Interviewer: A lysine flanked by a tryptophan and a tyrosine marks this site on our target, a Cro/CI family transcriptional regulator from Enterobacterales.

The target sequence is: MRKTTVIKHFRGTVATATALNVSKSTVSLWGDVIPWKYALLIAAATAGSVPFNWKDYPELTPVFKPQQRTSKRG

The starting antibody Fv is: VH: EVQLVQSGAEVKKPGASVKVSCKASGYNFKLRFFHWVRQAPGQGLEWIGYIAPLGAYKTYRRKFQGRVTMTADTSTSTVYMELSSLRSEDTAVYYCARDDMGSPMGERREYWGQGTLVTVSS VL: DVQVTQSPSSLSASVGDRVTITCRSSQSLLYYDDNYGLSWYLHKPGKAPQLLIYEASKRASGVPDRFSGSGSGTDFTLTISSLQPEDFATYYCQQDDGALPTFGQGTKVEIK

Predicted complex (target, then binder):
């Protein structure tokens, strides 16, 4: 999940921080790919409008998968 | 302030199940991850799994797969861990914890329950 | 699974001593942007664990500045610059390389 996609969806850094109930500086310090725990929460909070992409988080693929019973992804 | 209050101590026989509750007070119940850690007598800390109440995401350590179930009840702000097919080696203190991924004030901390002793004996 | 091993398993020290505890991972713990998925915890008998250090070197809220973390890749260190009587505890490192944390075996620090 890209920081720019998230900031655009919520219309700013402050609005993003408010949606997650974190500080503005927490959001500002994110890299281009945001931390995976925030990505999962945002995907759930937006009902998939900001989708979680497993390709952004290759470290999670062998351990934690969303409910795609017949799909295989990396 | 966030507080985690766990259910009381339990004594179980081998083959039974136990369900430990962890009631969270304060803010962000849905917006945070919870995890469970245990310590058997004379042993170190052992991570069991985590749950995110929003979206109902769960991950368990492989050794517990098939024996552990974590659930959340958003109406009561409570997370649960159920461990089945109990053995004597499951005797431990079980802790719930909340990964506080940040506060509005920028503070970083983890919140821990007081622990729940589960004793498995014949 | 990623394994972490602590050294030493136990130590005795006097108040005021500098104490160092090491944690070695079986693989690199690099997250993103030079952040490392390694934490340090303090655990006293009868109490819940307490987060001291996260992301290898960052102090959690309310942790005294005598506690510091350092290291990168596979090798990490917790340092207590001047041991206090309240620092008697068992210390654990924890790796979080993705969604499967593991704890080290612990280091018991005893005050002489």
């Amino acid at each position: 999940m890209r920081k720019t996609t998230v900031i655009k969806h919520f219309r700013g850094t402050v609005a993003t921080a408010t949606a997650l109930n974190v500080s503005k500086s927490t959001v500002s310090l994110w890299g281009d790919v945001i931390p995976w725990k925030y990505a999962l929460l945002i995907a759930a909070a937006t009902a998939g409008s900001v989708p979680f992409n497993w390709k952004d988080y290759p470290e999670l693929t062998p351990v934690f998968k969303p409910q795609q019973r017949t799909s295989k992804r990396g | 302030e966030v507080q985690l209050v766990q259910s009381g101590a339990e004594v179980k026989k081998p083959g039974a199940s136990v369900k430990v509750s962890c009631k969270a007070s304060g803010y962000n119940f849905k917006l945070r991850f919870f995890h469970w850690v245990r310590q058997a007598p004379g042993q170190g800390l052992e991570w069991i799994g985590y749950i995110a109440p929003l979206g109902a995401y769960k991950t368990y350590r492989r050794k517990f797969q098939g024996r552990v179930t974590m659930t959340a009840d958003t109406s009561t702000s409570t997370v649960y861990m159920e461990l089945s097919s109990l053995r004597s080696e499951d005797t431990a203190v079980y802790y719930c914890a909340r990964d506080d991924m940040g506060s509005p004030m920028g503070e970083r901390r983890e919140y821990w329950g007081q622990g729940t002793l589960v004793t498995v004996s014949s | 699974d990623v394994q972490v091993t602590q050294s030493p398993s136990s130590l005795s020290a006097s108040v005021g001593d500098r104490v160092t505890i090491t944690c070695r991972s079986s693989q690199s713990l690099l997250y993103y942007d030079d952040n490392y998925g390694l934490s340090w915890y303090l655990h006293k008998p009868g109490k819940a664990p307490q987060l001291l250090i996260y992301e290898a070197s960052k102090r959690a809220s309310g942790v005294p500045d005598r506690f510091s973390g350092s290291g990168s890749g596979t090798d990490f260190t917790l340092t207590i610059s001047s041991l206090q009587p309240e620092d008697f505890a068992t210390y654990y490192c924890q790796q979080d390389d993705g969604a499967l944390p593991t704890f080290g075996q612990g280091t018991k620090v005893e005050i002489k």

How do the two meet?

Designer: Every structure and outcome here is a computational prediction about the interface, not a measurement. HC and LC mark the antibody's heavy and light chains, and residues without either label are the target's. Numbering is sequential along each chain. That lysine is K37, which forms a salt bridge with HC D99. HC side chains cover the helical surface from W36 to A45 and reach the loop around N21, while the LC touches P35 and V63.

Interviewer: With that as the baseline, what does G to T at HC position 106 do?

Designer: It ranks lower. This CDR-H3 glycine only grazes S23, and threonine finds no lasting partner. The pose shifts, HC S103 loses its backbone hydrogen bond with S23, and HC P104 leaves N21. The loop may need glycine's flexibility.

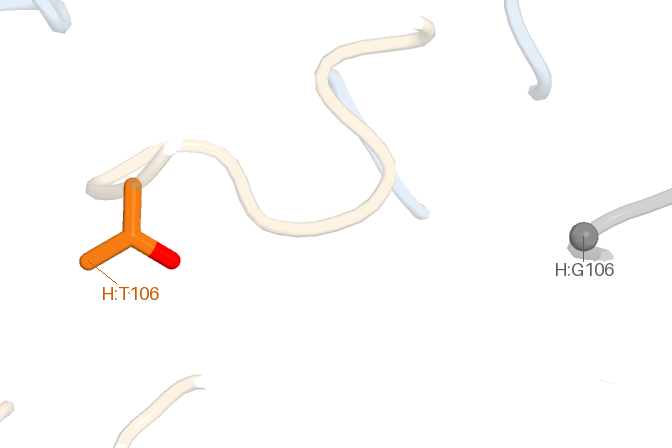
G to T at HC 106, with no target residue near enough to draw; close-ups show the old side chain in gray, the new in orange and target residues in blue. Here and below, any dashes link polar atoms that lie close in one sampled model; the description keeps to bonds found in a majority of the models.

Interviewer: What about R to K at HC position 32?

Designer: That is predicted to impair binding. The CDR-H1 arginine hydrogen-bonds to the backbone of L20 and N21, whereas lysine holds no stable contact. HC N28 also loses its bond to N21, and HC L31 leaves L20. Positive charge alone seems a poor replacement for arginine's long, forked hydrogen-bond donor.

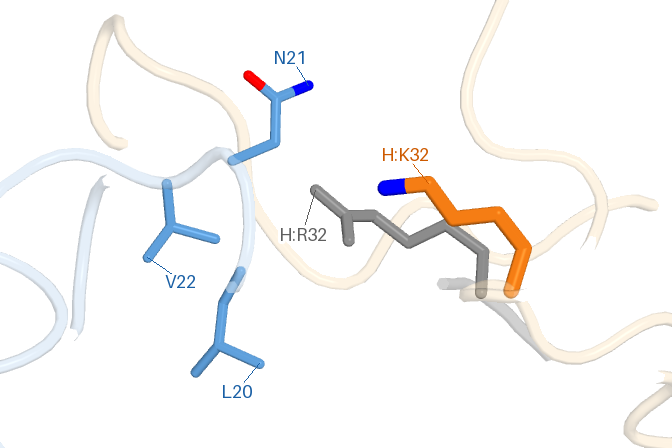
R to K at HC 32, beside target L20, N21 and V22.

Interviewer: And F to M at HC position 33?

Designer: It underperforms badly in silico. The CDR-H1 phenylalanine nestles among W36, K37, L40 and L41. With methionine, the complex cannot be modelled reliably, so I can only infer that a flexible chain fills this spot less well than a broad, rigid ring.

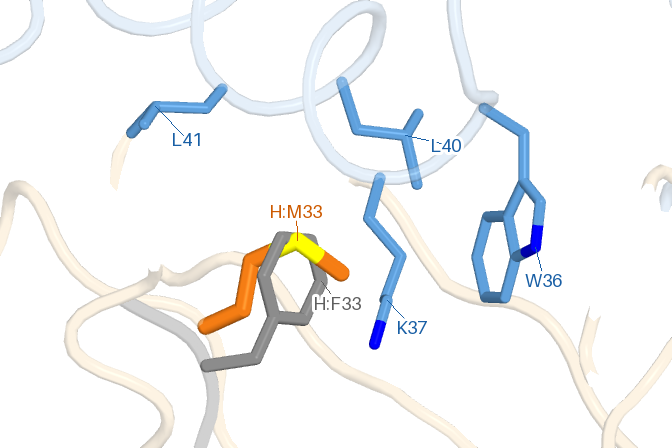
F to M at HC 33, with target W36, K37, L40 and L41.

Interviewer: How does R to Q at HC position 32 fare?

Designer: It ranks far lower. Arginine bonds to the L20 and N21 backbone, but the glutamine variant has no trustworthy pose to compare. Glutamine can donate hydrogen bonds, yet it is shorter and uncharged, and either difference could matter.

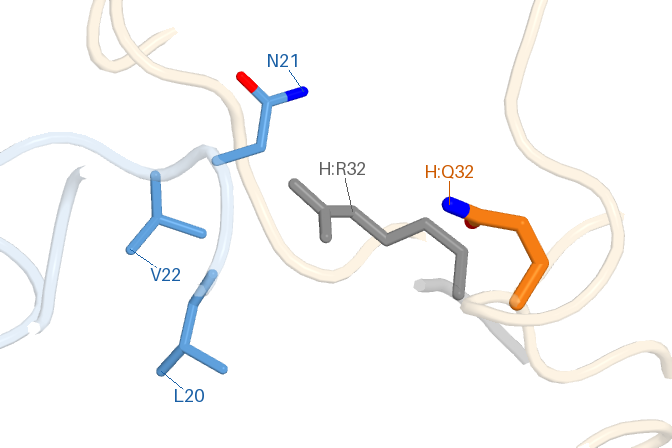
R to Q at HC 32, near target L20, N21 and V22.

Interviewer: What happens with D to Y at LC position 97?

Designer: This substitution is predicted to improve binding, and it joins the baseline. The CDR-L3 aspartate has no consistent partner, while tyrosine rests against E59, as LC Y31 now does too. The gain may come from added contact surface, from removing a negative charge near a glutamate, or both.

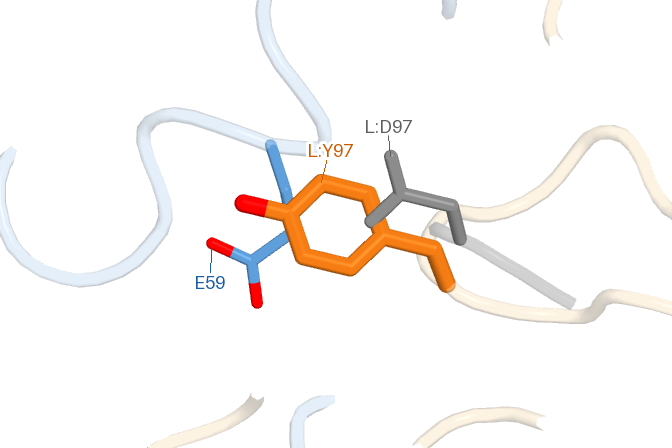
D to Y at LC 97, with target E59.

Interviewer: And D to N at LC position 33?

Designer: It ranks about level, so the baseline keeps aspartate. That CDR-L1 residue has no steady hold on the target. Asparagine lies against V33 and bonds to its backbone, and LC Y32 meets D56. The contacts don't explain why these additions bring no benefit.

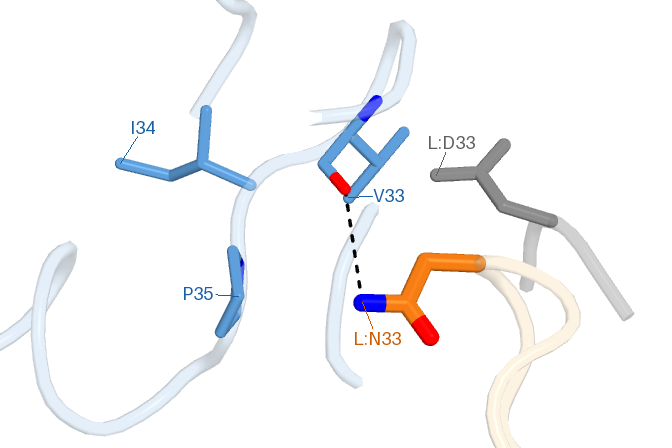
D to N at LC 33, beside target V33, I34 and P35.

Interviewer: What does S to P at HC position 103 do?

Designer: It is predicted to diminish binding. The CDR-H3 serine shares a backbone-to-backbone hydrogen bond with S23, while proline merely brushes N21, V22 and S23. Proline lacks an amide hydrogen and restricts the backbone, which plausibly costs that bond. HC R108 also comes near K37, bringing like charges together.

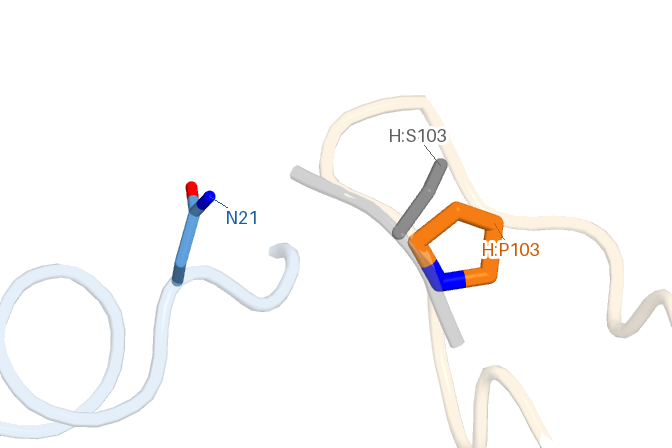
S to P at HC 103, with target N21.

Interviewer: How about A to V at HC position 52?

Designer: It outperforms the baseline in silico and is carried forward. The CDR-H2 alanine scarcely reaches L41, whereas valine presses against it. HC L31 gains L41 and A45, and HC Y27 replaces HC N28 in packing against N21, although HC Y50 loses contact with K37. Fuller hydrophobic packing probably outweighs that loss.

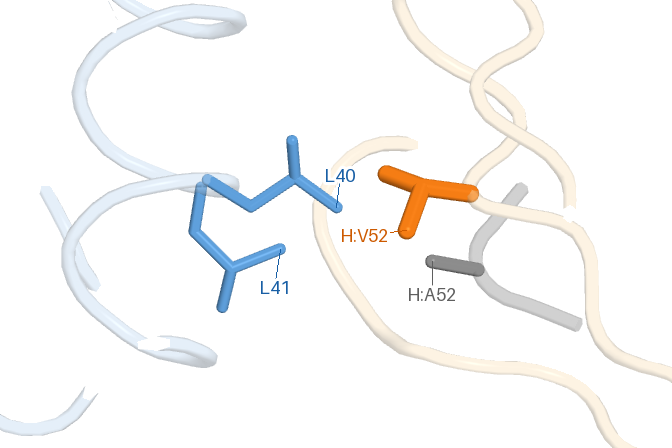
A to V at HC 52, next to target L40 and L41.

Interviewer: And M to V at HC position 105?

Designer: Predicted binding is essentially unchanged, so methionine stays. It has no settled contact in this baseline, and valine only skims S23. LC Y32 loses a hydrogen bond to the V33 backbone at no evident cost.

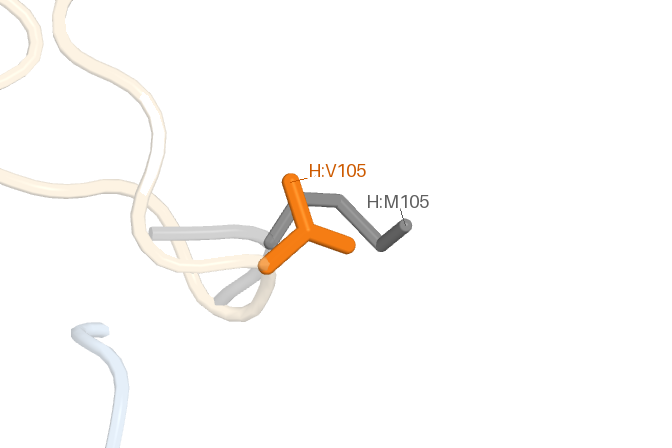
M to V at HC 105, with no target residue near enough to draw.

Interviewer: What comes of R to F at HC position 32?

Designer: It is predicted to impair binding severely. The ring cannot reproduce arginine's hydrogen bonds to the L20 and N21 backbone, and it finds no stable contact of its own. The pose moves and HC Y27 leaves N21. New contacts between LC Y31 and W36 apparently cannot compensate.

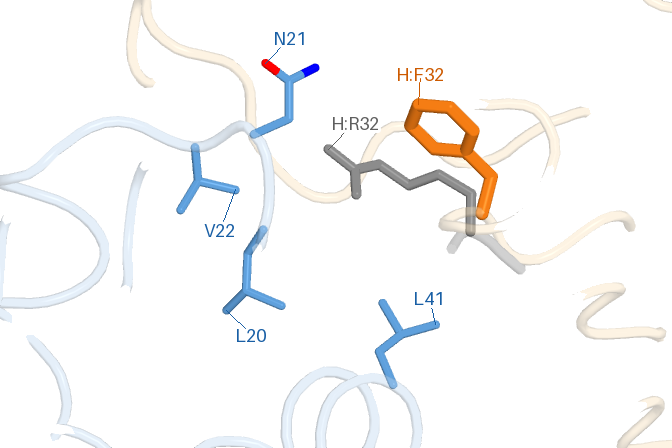
R to F at HC 32, with target L20, N21, V22 and L41.

Interviewer: And L to Y at HC position 31?

Designer: That variant ranks far lower. The CDR-H1 leucine fits against L20, L41 and A45, while tyrosine keeps only A45. HC Y27 and HC R32 also lose their hold on N21. The larger, more polar side chain probably fits poorly and disturbs its neighbours.

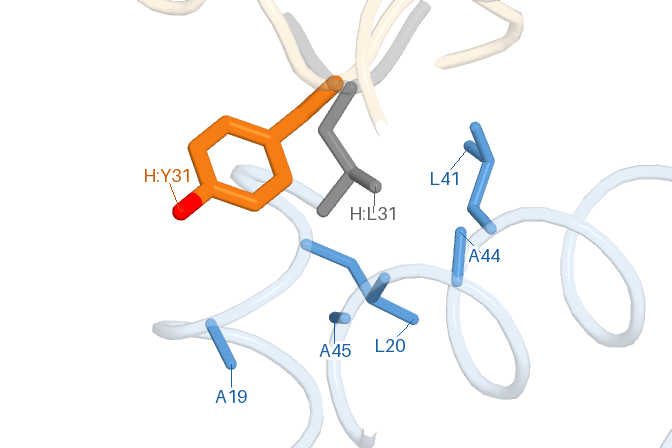
L to Y at HC 31, among target A19, L20, L41, A44 and A45.

Interviewer: What about A to Y at HC position 56?

Designer: It performs about the same in silico and is not kept. The CDR-H2 alanine just grazes T70, and tyrosine makes no lasting contact, suggesting a peripheral position.

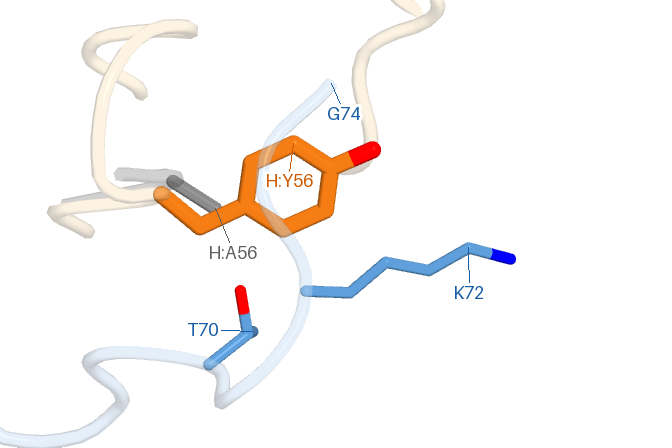
A to Y at HC 56, near target T70, K72 and G74.

Interviewer: How does D to I at HC position 99 compare?

Designer: It is predicted to diminish binding sharply. In this baseline the CDR-H3 aspartate touches K37 only lightly, and isoleucine engages nothing consistently. The pose shifts, and HC R32 loses its bonds to L20 and N21. So faint a contact hardly explains the drop, but aspartate may still balance the lysine's charge or support the loop's shape.

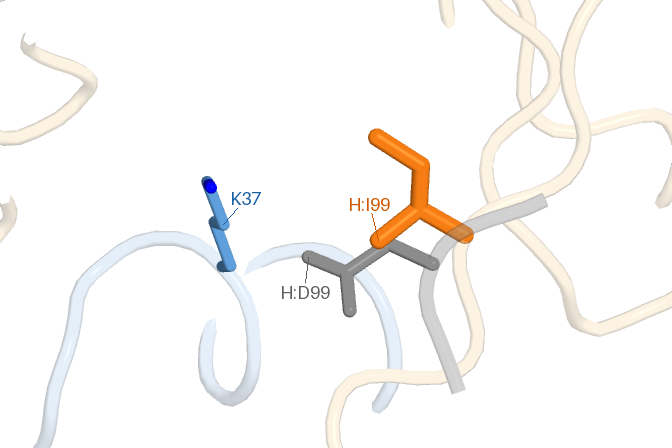
D to I at HC 99, with target K37.

Interviewer: And M to W at HC position 101?

Designer: The ranking barely moves, and methionine remains. From CDR-H3 it lies across K37, Y38 and L41. Tryptophan keeps K37 and Y38 but gives up L41, while HC N28 gains contact with N21 and LC Y32 loses its bond to V33. Gains and losses may cancel.

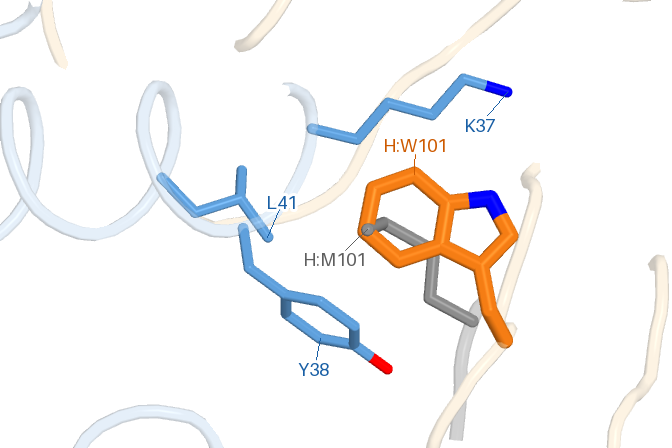
M to W at HC 101, beside target K37, Y38 and L41.

Interviewer: What does G to Q at LC position 98 do?

Designer: It underperforms in silico. The CDR-L3 glycine sits lightly by W36, E59 and L60. Glutamine reaches the target's Y57, and the antibody repositions. Some contacts form, including a bond from LC Q27 to E59, but packing is lost between LC Y31 and E59, LC Y32 and V33, and HC Y27 and N21.

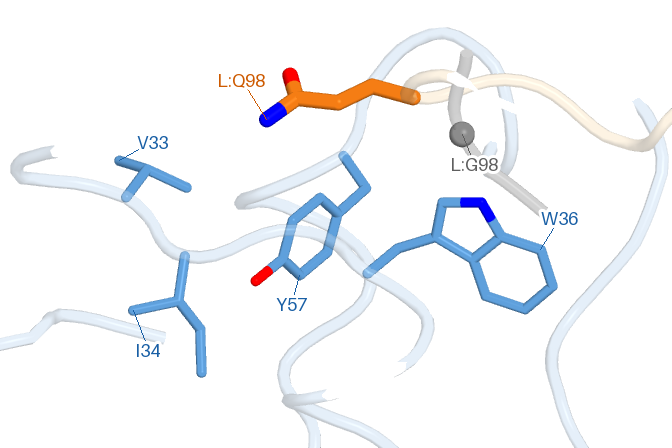
G to Q at LC 98, with target V33, I34, W36 and Y57.

Interviewer: And G to P at LC position 98?

Designer: This also ranks lower. Proline turns glycine's light touch on E59 into packing, but the pose shifts and HC R32 loses its bonds to L20 and N21. Since both glutamine and proline displace the antibody, glycine's small size or backbone freedom seems useful here.

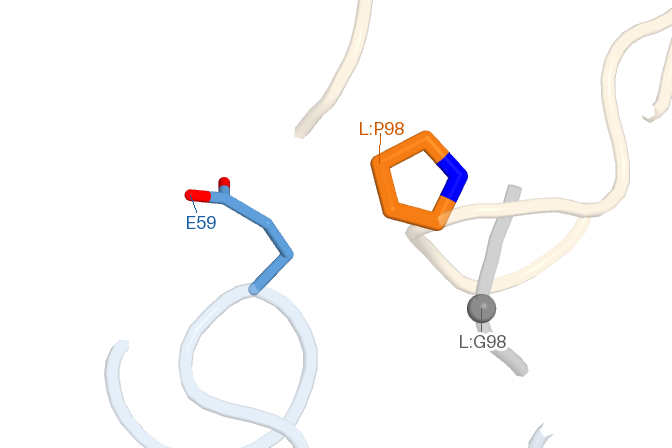
G to P at LC 98, next to target E59.

Interviewer: What about G to D at HC position 102?

Designer: It is predicted to boost binding and becomes the baseline. The CDR-H3 glycine only brushes the loop from N21 to S23, along with T26 and Y38. Aspartate settles against V22 and S23, hydrogen-bonding to T26 and to both the side chain and backbone of S23. A carboxylate suits those hydroxyl and amide donors, which likely outweighs LC Y32 leaving V33 and HC T59 leaving V63.

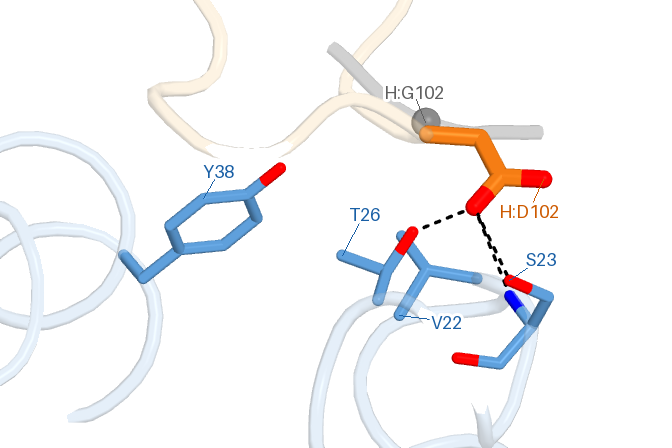
G to D at HC 102, with target V22, S23, T26 and Y38.

Interviewer: On this baseline, what does R to K at HC position 32 do?

Designer: Lysine again underperforms in silico. It merely grazes N21 and L41, without arginine's bonds to the L20 and N21 backbone. HC T59 regains V63, which apparently does not make up the difference.

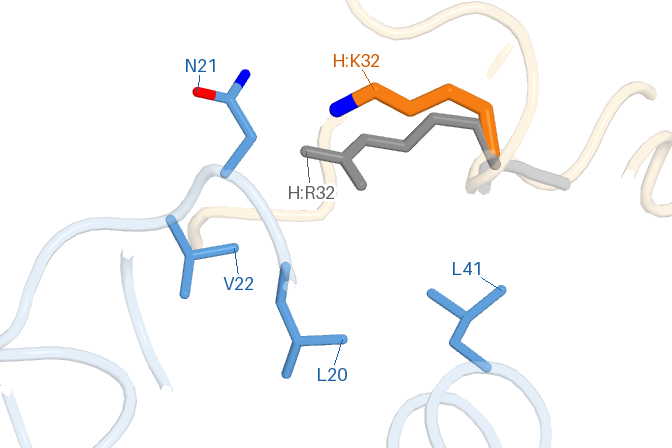
R to K at HC 32, near target L20, N21, V22 and L41.

Interviewer: Which design ranks highest overall?

Designer: The one combining D to Y at LC position 97, A to V at HC position 52 and G to D at HC position 102. It ranks far higher than the start, and its interface is predicted with confidence.

Its sequence is: VH: EVQLVQSGAEVKKPGASVKVSCKASGYNFKLRFFHWVRQAPGQGLEWIGYIVPLGAYKTYRRKFQGRVTMTADTSTSTVYMELSSLRSEDTAVYYCARDDMDSPMGERREYWGQGTLVTVSS VL: DVQVTQSPSSLSASVGDRVTITCRSSQSLLYYDDNYGLSWYLHKPGKAPQLLIYEASKRASGVPDRFSGSGSGTDFTLTISSLQPEDFATYYCQQDYGALPTFGQGTKVEIK

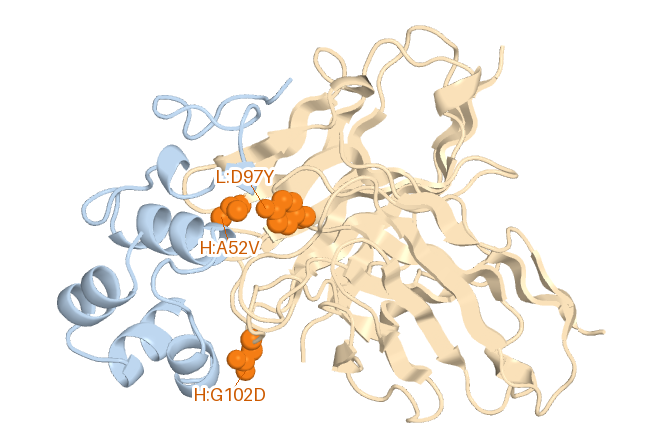
The whole final complex, with the target pale blue, the binder pale orange and side chains that differ from the start as orange spheres.

Interviewer: What does this target want from a binder?

Designer: Along the helix from W36 to A45, the predictions favor well-fitted hydrophobic side chains: leucine at HC 31, phenylalanine at HC 33 and valine at HC 52, with methionine or tryptophan at HC 101. From L20 to T26, they favor specific hydrogen-bond partners, with arginine at HC 32 as a donor and aspartate at HC 102 as an acceptor. K37 pairs with acidic HC D99 and HC E107 in the final model, though no variant tests the latter. Beside E59, tyrosine is preferred to aspartate at LC 97.

The predictions argue against replacing HC R32, even with lysine, and against tyrosine at HC 31, methionine at HC 33 or isoleucine at HC 99. They also favor keeping the glycines at HC 106 and LC 98 and avoiding proline at HC 103. An added contact seems worthwhile only when the antibody keeps its pose and its hydrogen bonds to the target's backbone at L20 and N21.